Reading mutations in a minibinder against a Burkholderia protease

The target is the beta-barrel assembly-enhancing protease of Burkholderia cepacia, or possibly one domain of it. The binding site is mostly helical, a nonpolar surface bordered by polar and charged side chains.

Target sequence: MLQEALREQYSWVNTPAARFPETDFVCHPLDLPPPSAEAAEWFDLALSKSRGQEQEMAYVEAATRGHWRAAARLASAALDDEDWEAAQPVIAWLLKHQIPSGYAKLAELLAATSAYDGAPVAESTQSMVTSLRWRAAQLGDPVALAEMSRHFARQGRTELAADLLACAQRQNPDIR

Starting binder, 63 residues: MKRKKLTKKELLKVLKDLLKAFLEDDDFKEFWSSLDPETREHWIEVFKKLFGDDFDPEFFERR

Computed backbone of the complex, before any changes:
């Protein structure tokens, strides 16, 4: 489910629809405040549970206390389950609080809407999706940085791609 | 909670509501100003498809 959504995103990154001029990329790793102790306790409780309603409710408790990683996990889980109504308020919260992953989730929703009937996705939609994903990367989202790294590598922009990936790996060394 | 697959109409409503909220976000003007003109034209094209004749492209530049 998540793996299929990621493959869908990567497929769109491979298109030459978005054109970016030469950019002066500067790595701005995420610099977001840590969660409160109470929010962190809820997040740890969620991590201790197997997938299910108890885990989801613990993520909700963490997210309502401002835990942005819990919110991002809720959004991803909802999108992975194609539960767009459950995703909506979480994505709105991410966007409102300027959490960079919110732009990437909005891009995923736009992509899913455009591909609903299996029709080819218009160049304009691909351009819009890529611009949102690029914004998430510019703001330091590690997953978006890795996605855009692959995008630019396929366009032959090898040095930019390496810089983007290095920025992502500074924040999460396991990102490829 | 019971998961269900949305119809295209329901998915479009979710997308449109999020886009409206994003347009009203304080960060939108900075984001919009960072886009090159070709990308802005693509955004305008998408919004005309989603919102129809009621969409005024000058809306992207208001606050």

The binder meets the site with three helices and nearby loops. All structures and binding effects here, however believable, are computed and have not been measured. Each design is built on and compared with the reference, the best design so far, which at first is the starting binder. Mutations always name binder residues.

K8, in helix 1, lies against target Y116, hydrogen-bonds to it through the backbone and forms a salt bridge with D117. F47, in helix 3, rests on target M128. Will K8A/F47M let the binder engage the target more strongly?

Result: No, far less strongly, by prediction. A8 only grazes Y116, the salt bridge is gone, and M47 hardly reaches M128. Either loss could be responsible.

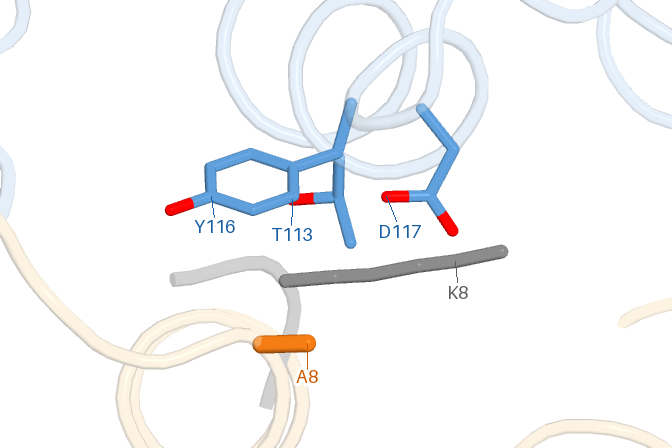
K8A beside target T113, Y116 and D117, with the old side chain gray, the new one orange and target residues blue. In every panel, a dashed line is a polar contact in that particular model; some don't hold up in repeat predictions, and the text doesn't count them.

A21, in helix 1, has no lasting target contact. H42, in helix 3, touches target S124 and hydrogen-bonds to S127. What is the expected affinity change for A21E/H42D?

Result: An increase, and this design becomes the reference. E21 reaches target A92, while D42 keeps the serine contacts and adds a salt bridge with R19. That charge pair is a plausible source of the gain, though E21 may contribute.

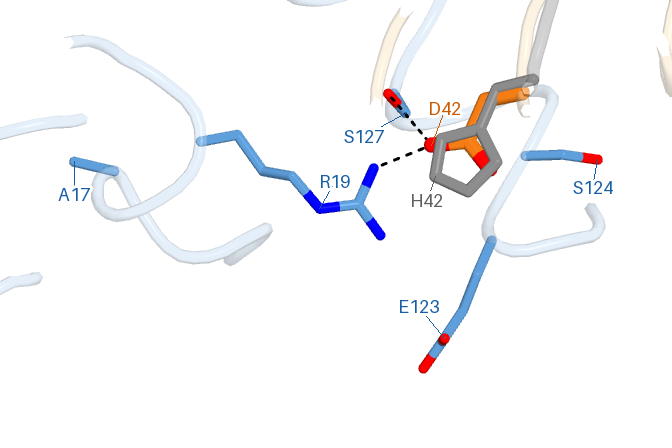
H42D with target R19, S124 and S127.

K8 still meets target Y116 and D117, and L19, in helix 1, sits against target L106 and M128. What is K8E/L19V likely to do to binding?

Result: Likely diminish it greatly. E8 puts a negative charge near D117, and the shorter V19 loses M128 and scarcely reaches L106. Repulsion and looser nonpolar packing may both matter.

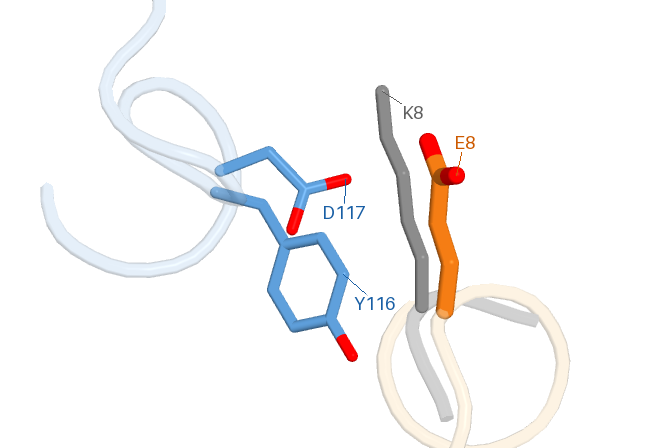
K8E with target Y116 and D117.

Suppose K8V/D42Q were introduced, replacing the lysine at target Y116 and D117 and the aspartate at target R19, S124 and S127. What would happen to binding?

Result: It would probably weaken sharply. The modelled pose is too uncertain for new contacts to be read. Neither valine nor glutamine can form a salt bridge, which may be part of the reason.

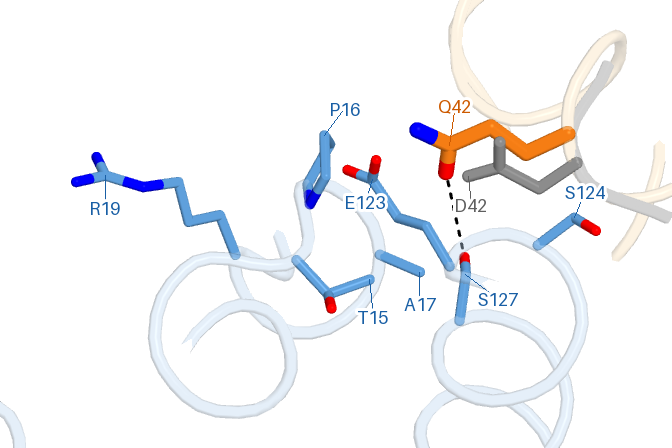
D42Q with target R19, S124 and S127.

In helix 2, D27 lies at the fringe of target Q98, Y103 and R135, and F31 leans on R135. True or false: D27K/F31V would cost the binder some of its predicted binding.

Result: True, a great deal of it. K27 touches Q98 and V31 touches Y103 and R135, so contact persists. A positive charge near R135 may be unwelcome, and valine offers less surface than an aromatic ring.

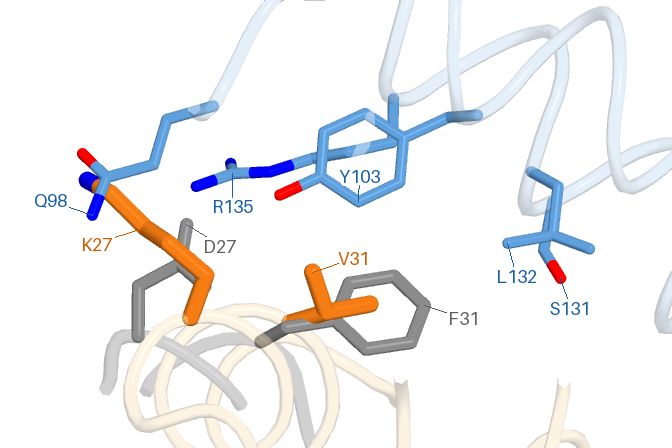
F31V and D27K with target Q98, Y103 and R135.

R3, in the opening loop, forms salt bridges with target D81 and D83, while F31 rests on target R135. Will R3K/F31E let the binder engage the target more strongly?

Result: No, the prediction is much weaker binding. K3 loses the salt bridges and only brushes D83. E31 pairs with R135, but binder W43 loses its hydrogen bond to target S131. The new charge pair apparently cannot offset what is given up.

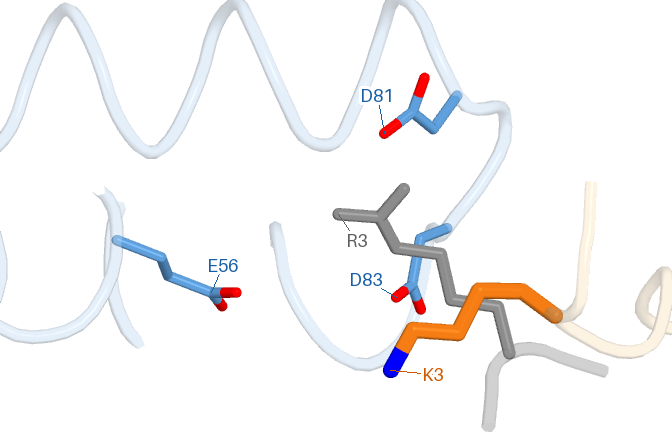
R3K with target D81 and D83.

E30, in helix 2, makes only glancing contact with target R135, and F47 lies on target M128. What is the expected affinity change for E30D/F47Y?

Result: A decrease. D30 remains marginal, while Y47 has no steady hold on the target. As with methionine here, contact with M128 fades, suggesting that phenylalanine fits this spot better, although neither replacement is tested alone.

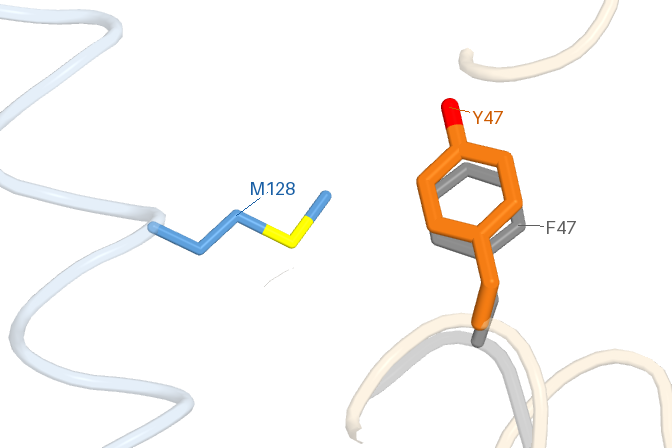
F47Y with target M128.

K2, in the opening loop, makes no regular contact. D25, in the loop after helix 1, skims target L95 and K96. What is K2S/D25L likely to do to binding?

Result: Likely enhance it, and this becomes the reference, retaining A21E/H42D. S2 just brushes target D83, while L25 settles against L95 and Y103. Nearby, binder D27 gains contact with Y103, and both D27 and E30 form salt bridges with R135. Leucine probably suits this nonpolar patch better than aspartate and may help seat helix 2, though K2S could share the credit.

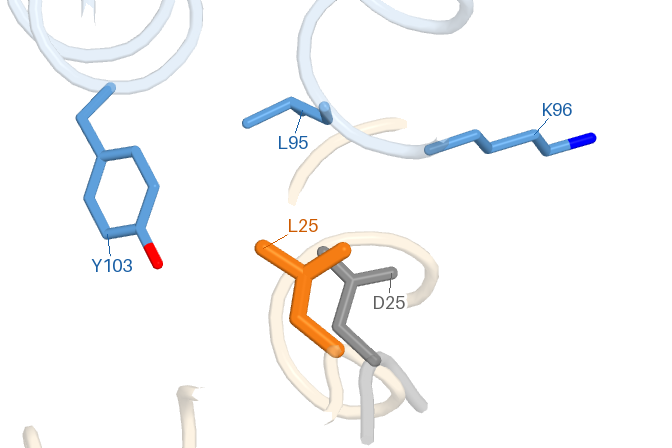
D25L with target L95, K96 and Y103.

K13, in helix 1, has no stable target contact, and T39, in helix 3, is just within reach of target R19, S127 and S131. Suppose K13R/T39E were introduced. What would happen to binding?

Result: Probably little change, so the reference stays. R13 grazes target Q88. E39 touches R19, but binder E38 loses its salt bridge to that arginine, so one interaction may simply replace another.

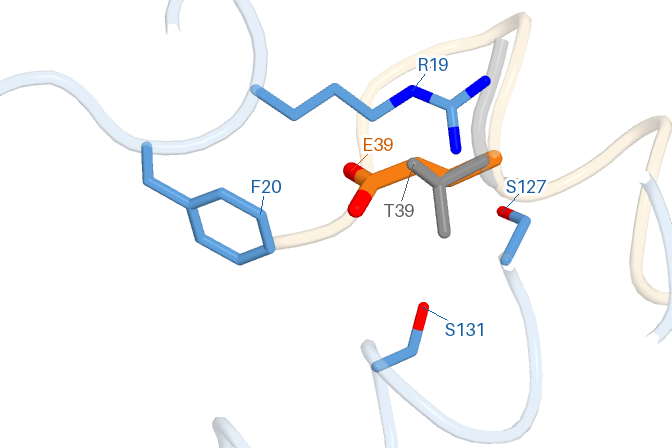
T39E with target R19, S127 and S131.

W43, in helix 3, covers target M128 and L132 and hydrogen-bonds to S131, which T39 only skims. True or false: T39E/W43F would cost the binder some of its predicted binding.

Result: True, binding is expected to fall. F43 touches M128, S131 and L132 but lacks tryptophan's ring NH. E39 now hydrogen-bonds to S131, while binder L25 and D27 lose Y103. Since T39E appeared harmless alongside K13R, W43F is the likelier cause.

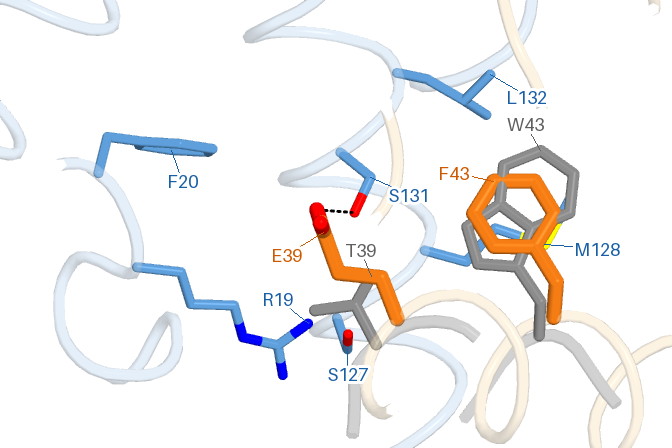
W43F and T39E with target M128, S131 and L132.

F31 now lies against target S131 and R135, while F51, in helix 3, has no steady target contact. Will F31W/F51L let the binder engage the target more strongly?

Result: No, it is predicted to bind far less strongly. W31 adds contact with Y103 and L132, and L51 stays off the target. In helix 1, however, L12 and L15 lose target T113, and L15 also loses L110. The local contacts do not explain the drop.

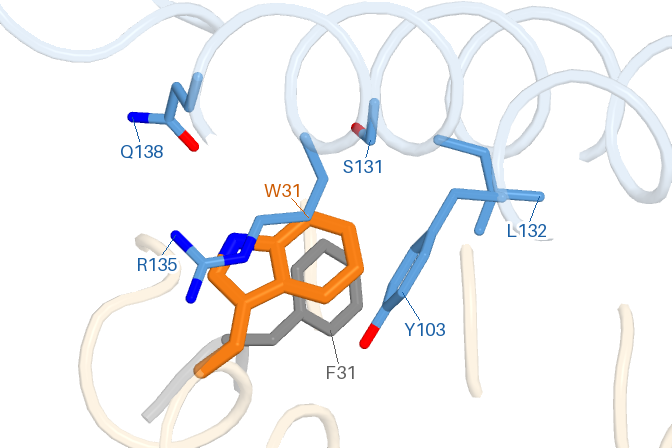
F31W with target Y103, S131, L132 and R135.

In this reference R3 only brushes target D81 and D83, and F31 meets S131 and R135. What is the expected affinity change for R3N/F31W?

Result: None to speak of. N3 leaves the target, W31 adds L132, and binder E30 loses its salt bridge to R135. Tryptophan can thus be tolerated here, which points to F51L in the previous design. F51 may support the binder's own fold.

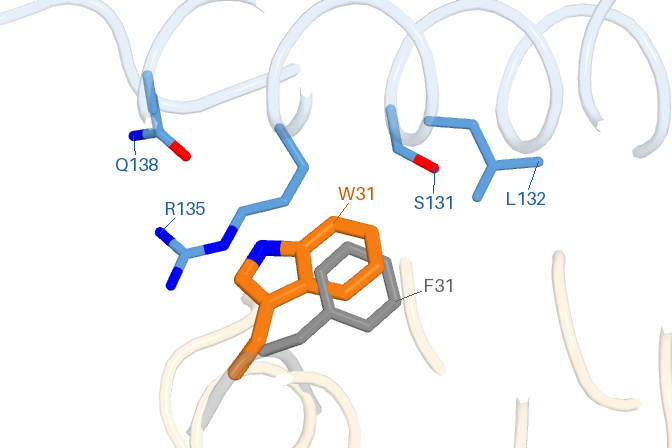
F31W with target S131, L132 and R135.

T7, just before helix 1, grazes target Y116, and L19 sits on target L106 and M128. What is T7S/L19F likely to do to binding?

Result: Likely nothing. S7 has no lasting contact. F19 extends to L110 and L132, but binder K8 loses Y116, and L12 and L15 lose T113. The larger ring seems to fit at the price of packing elsewhere on the helix.

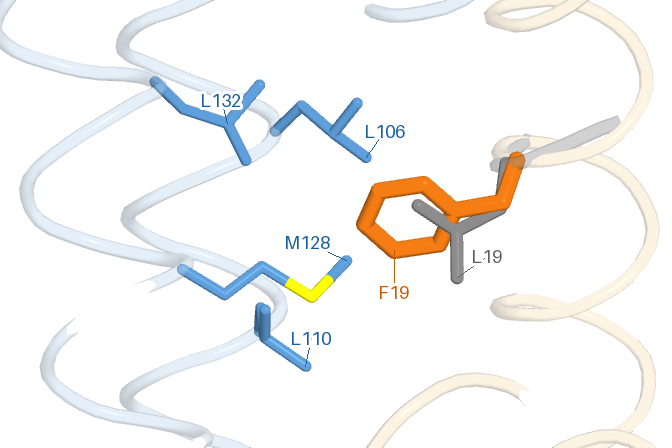
L19F with target L106, L110, M128 and L132.

V14, in helix 1, touches target Q88, and W43 holds target M128, S131 and L132. Suppose V14Y/W43G were introduced. What would happen to binding?

Result: It would probably weaken severely. Y14 spreads across W84, E85 and Q88, but G43 keeps only a trace of contact with M128. Glycine removes a large nonpolar surface and a hydrogen bond and tends to destabilize helices, making it the stronger suspect.

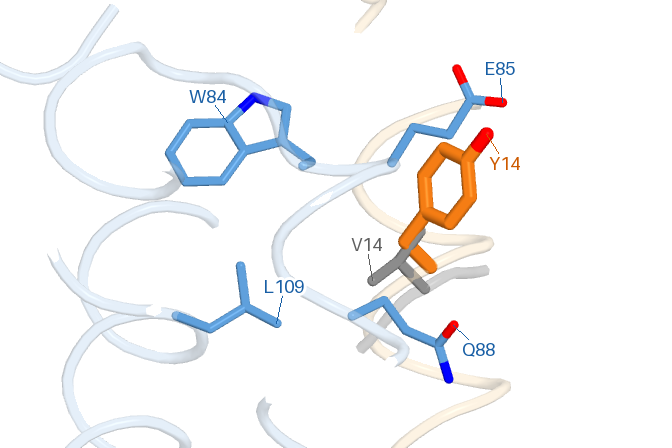
V14Y with target W84, E85 and Q88.

K8 now rests on target Y116 without a salt bridge to D117, and V14 meets target Q88. True or false: K8I/V14L would cost the binder some of its predicted binding.

Result: False; predicted binding is retained, without a gain. I8 keeps Y116, and L14 adds W84 and E85. Position 8 apparently needs no positive charge in this reference, and wider contact at 14 brings no evident reward.

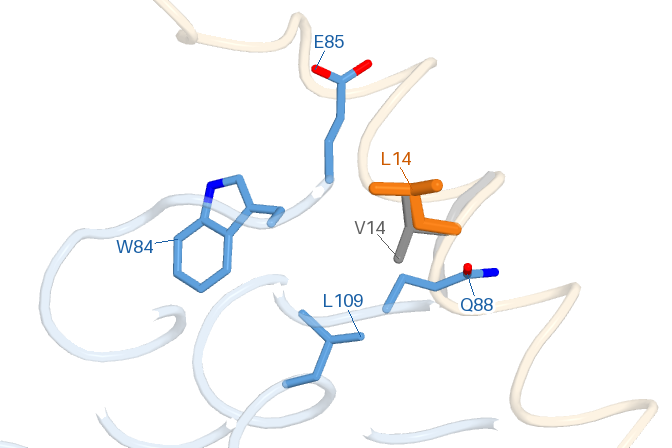
V14L with target W84, E85 and Q88.

E38, in helix 3, forms a salt bridge with target R19, and K8 lies on target Y116. Will K8N/E38D let the binder engage the target more strongly?

Result: No, about as strongly, by prediction. N8 keeps Y116, while the shorter D38 hardly reaches R19. The E38 salt bridge seems dispensable, perhaps because binder D42 also pairs with that arginine.

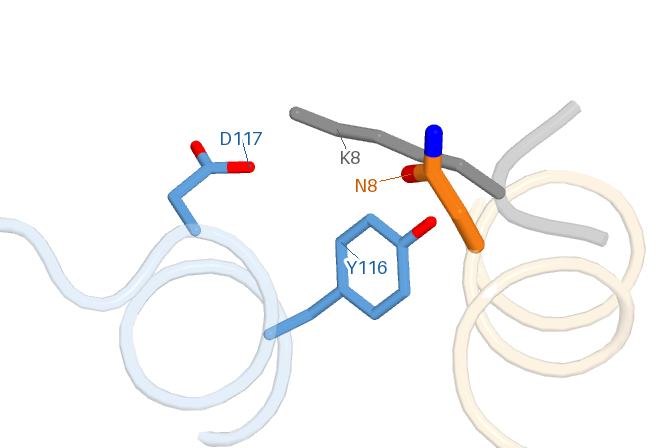
K8N with target Y116 and D117.

The best design overall carries K2S/A21E/D25L/H42D. It is predicted to bind far better than the starting binder, and its interface is modelled with confidence.

Final sequence: MSRKKLTKKELLKVLKDLLKEFLELDDFKEFWSSLDPETREDWIEVFKKLFGDDFDPEFFERR

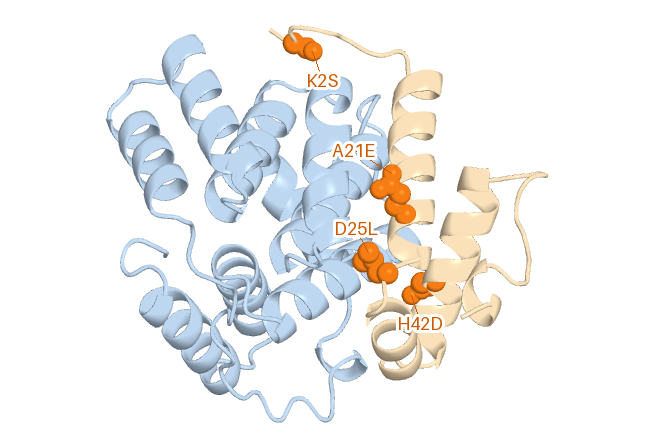
The final complex, with the target pale blue, the binder pale orange and side chains that differ from the start as orange spheres.

The predictions favor a broad nonpolar core. Binder L11, L15, L18, L19 and F22 cover the target surface from W84 and I91 to L106, L110 and T113, while W43, V46 and F47 gather around target M128. The favored side chains are tryptophan at 43, which also hydrogen-bonds to S131, phenylalanine at 47, leucine or phenylalanine at 19, an aromatic ring at 31, and leucine at 25 against target L95 and Y103. Around this core, the predictions favor acids facing the target's arginines: D42 at R19, and D27 and E30 at R135.

Position 8 accepts lysine, isoleucine or asparagine against target Y116 in the final background, although designs with alanine, valine or glutamate there fare badly in earlier ones. Because mutations come in pairs, individual effects remain inferences. With that caution, the predictions argue against shrinking 19, 31 or 43, replacing F47 or the inconspicuous F51, removing the charge at 42, and placing like charges near target D117 or R135. Extra bulk and extra contacts alone bring no expected gain.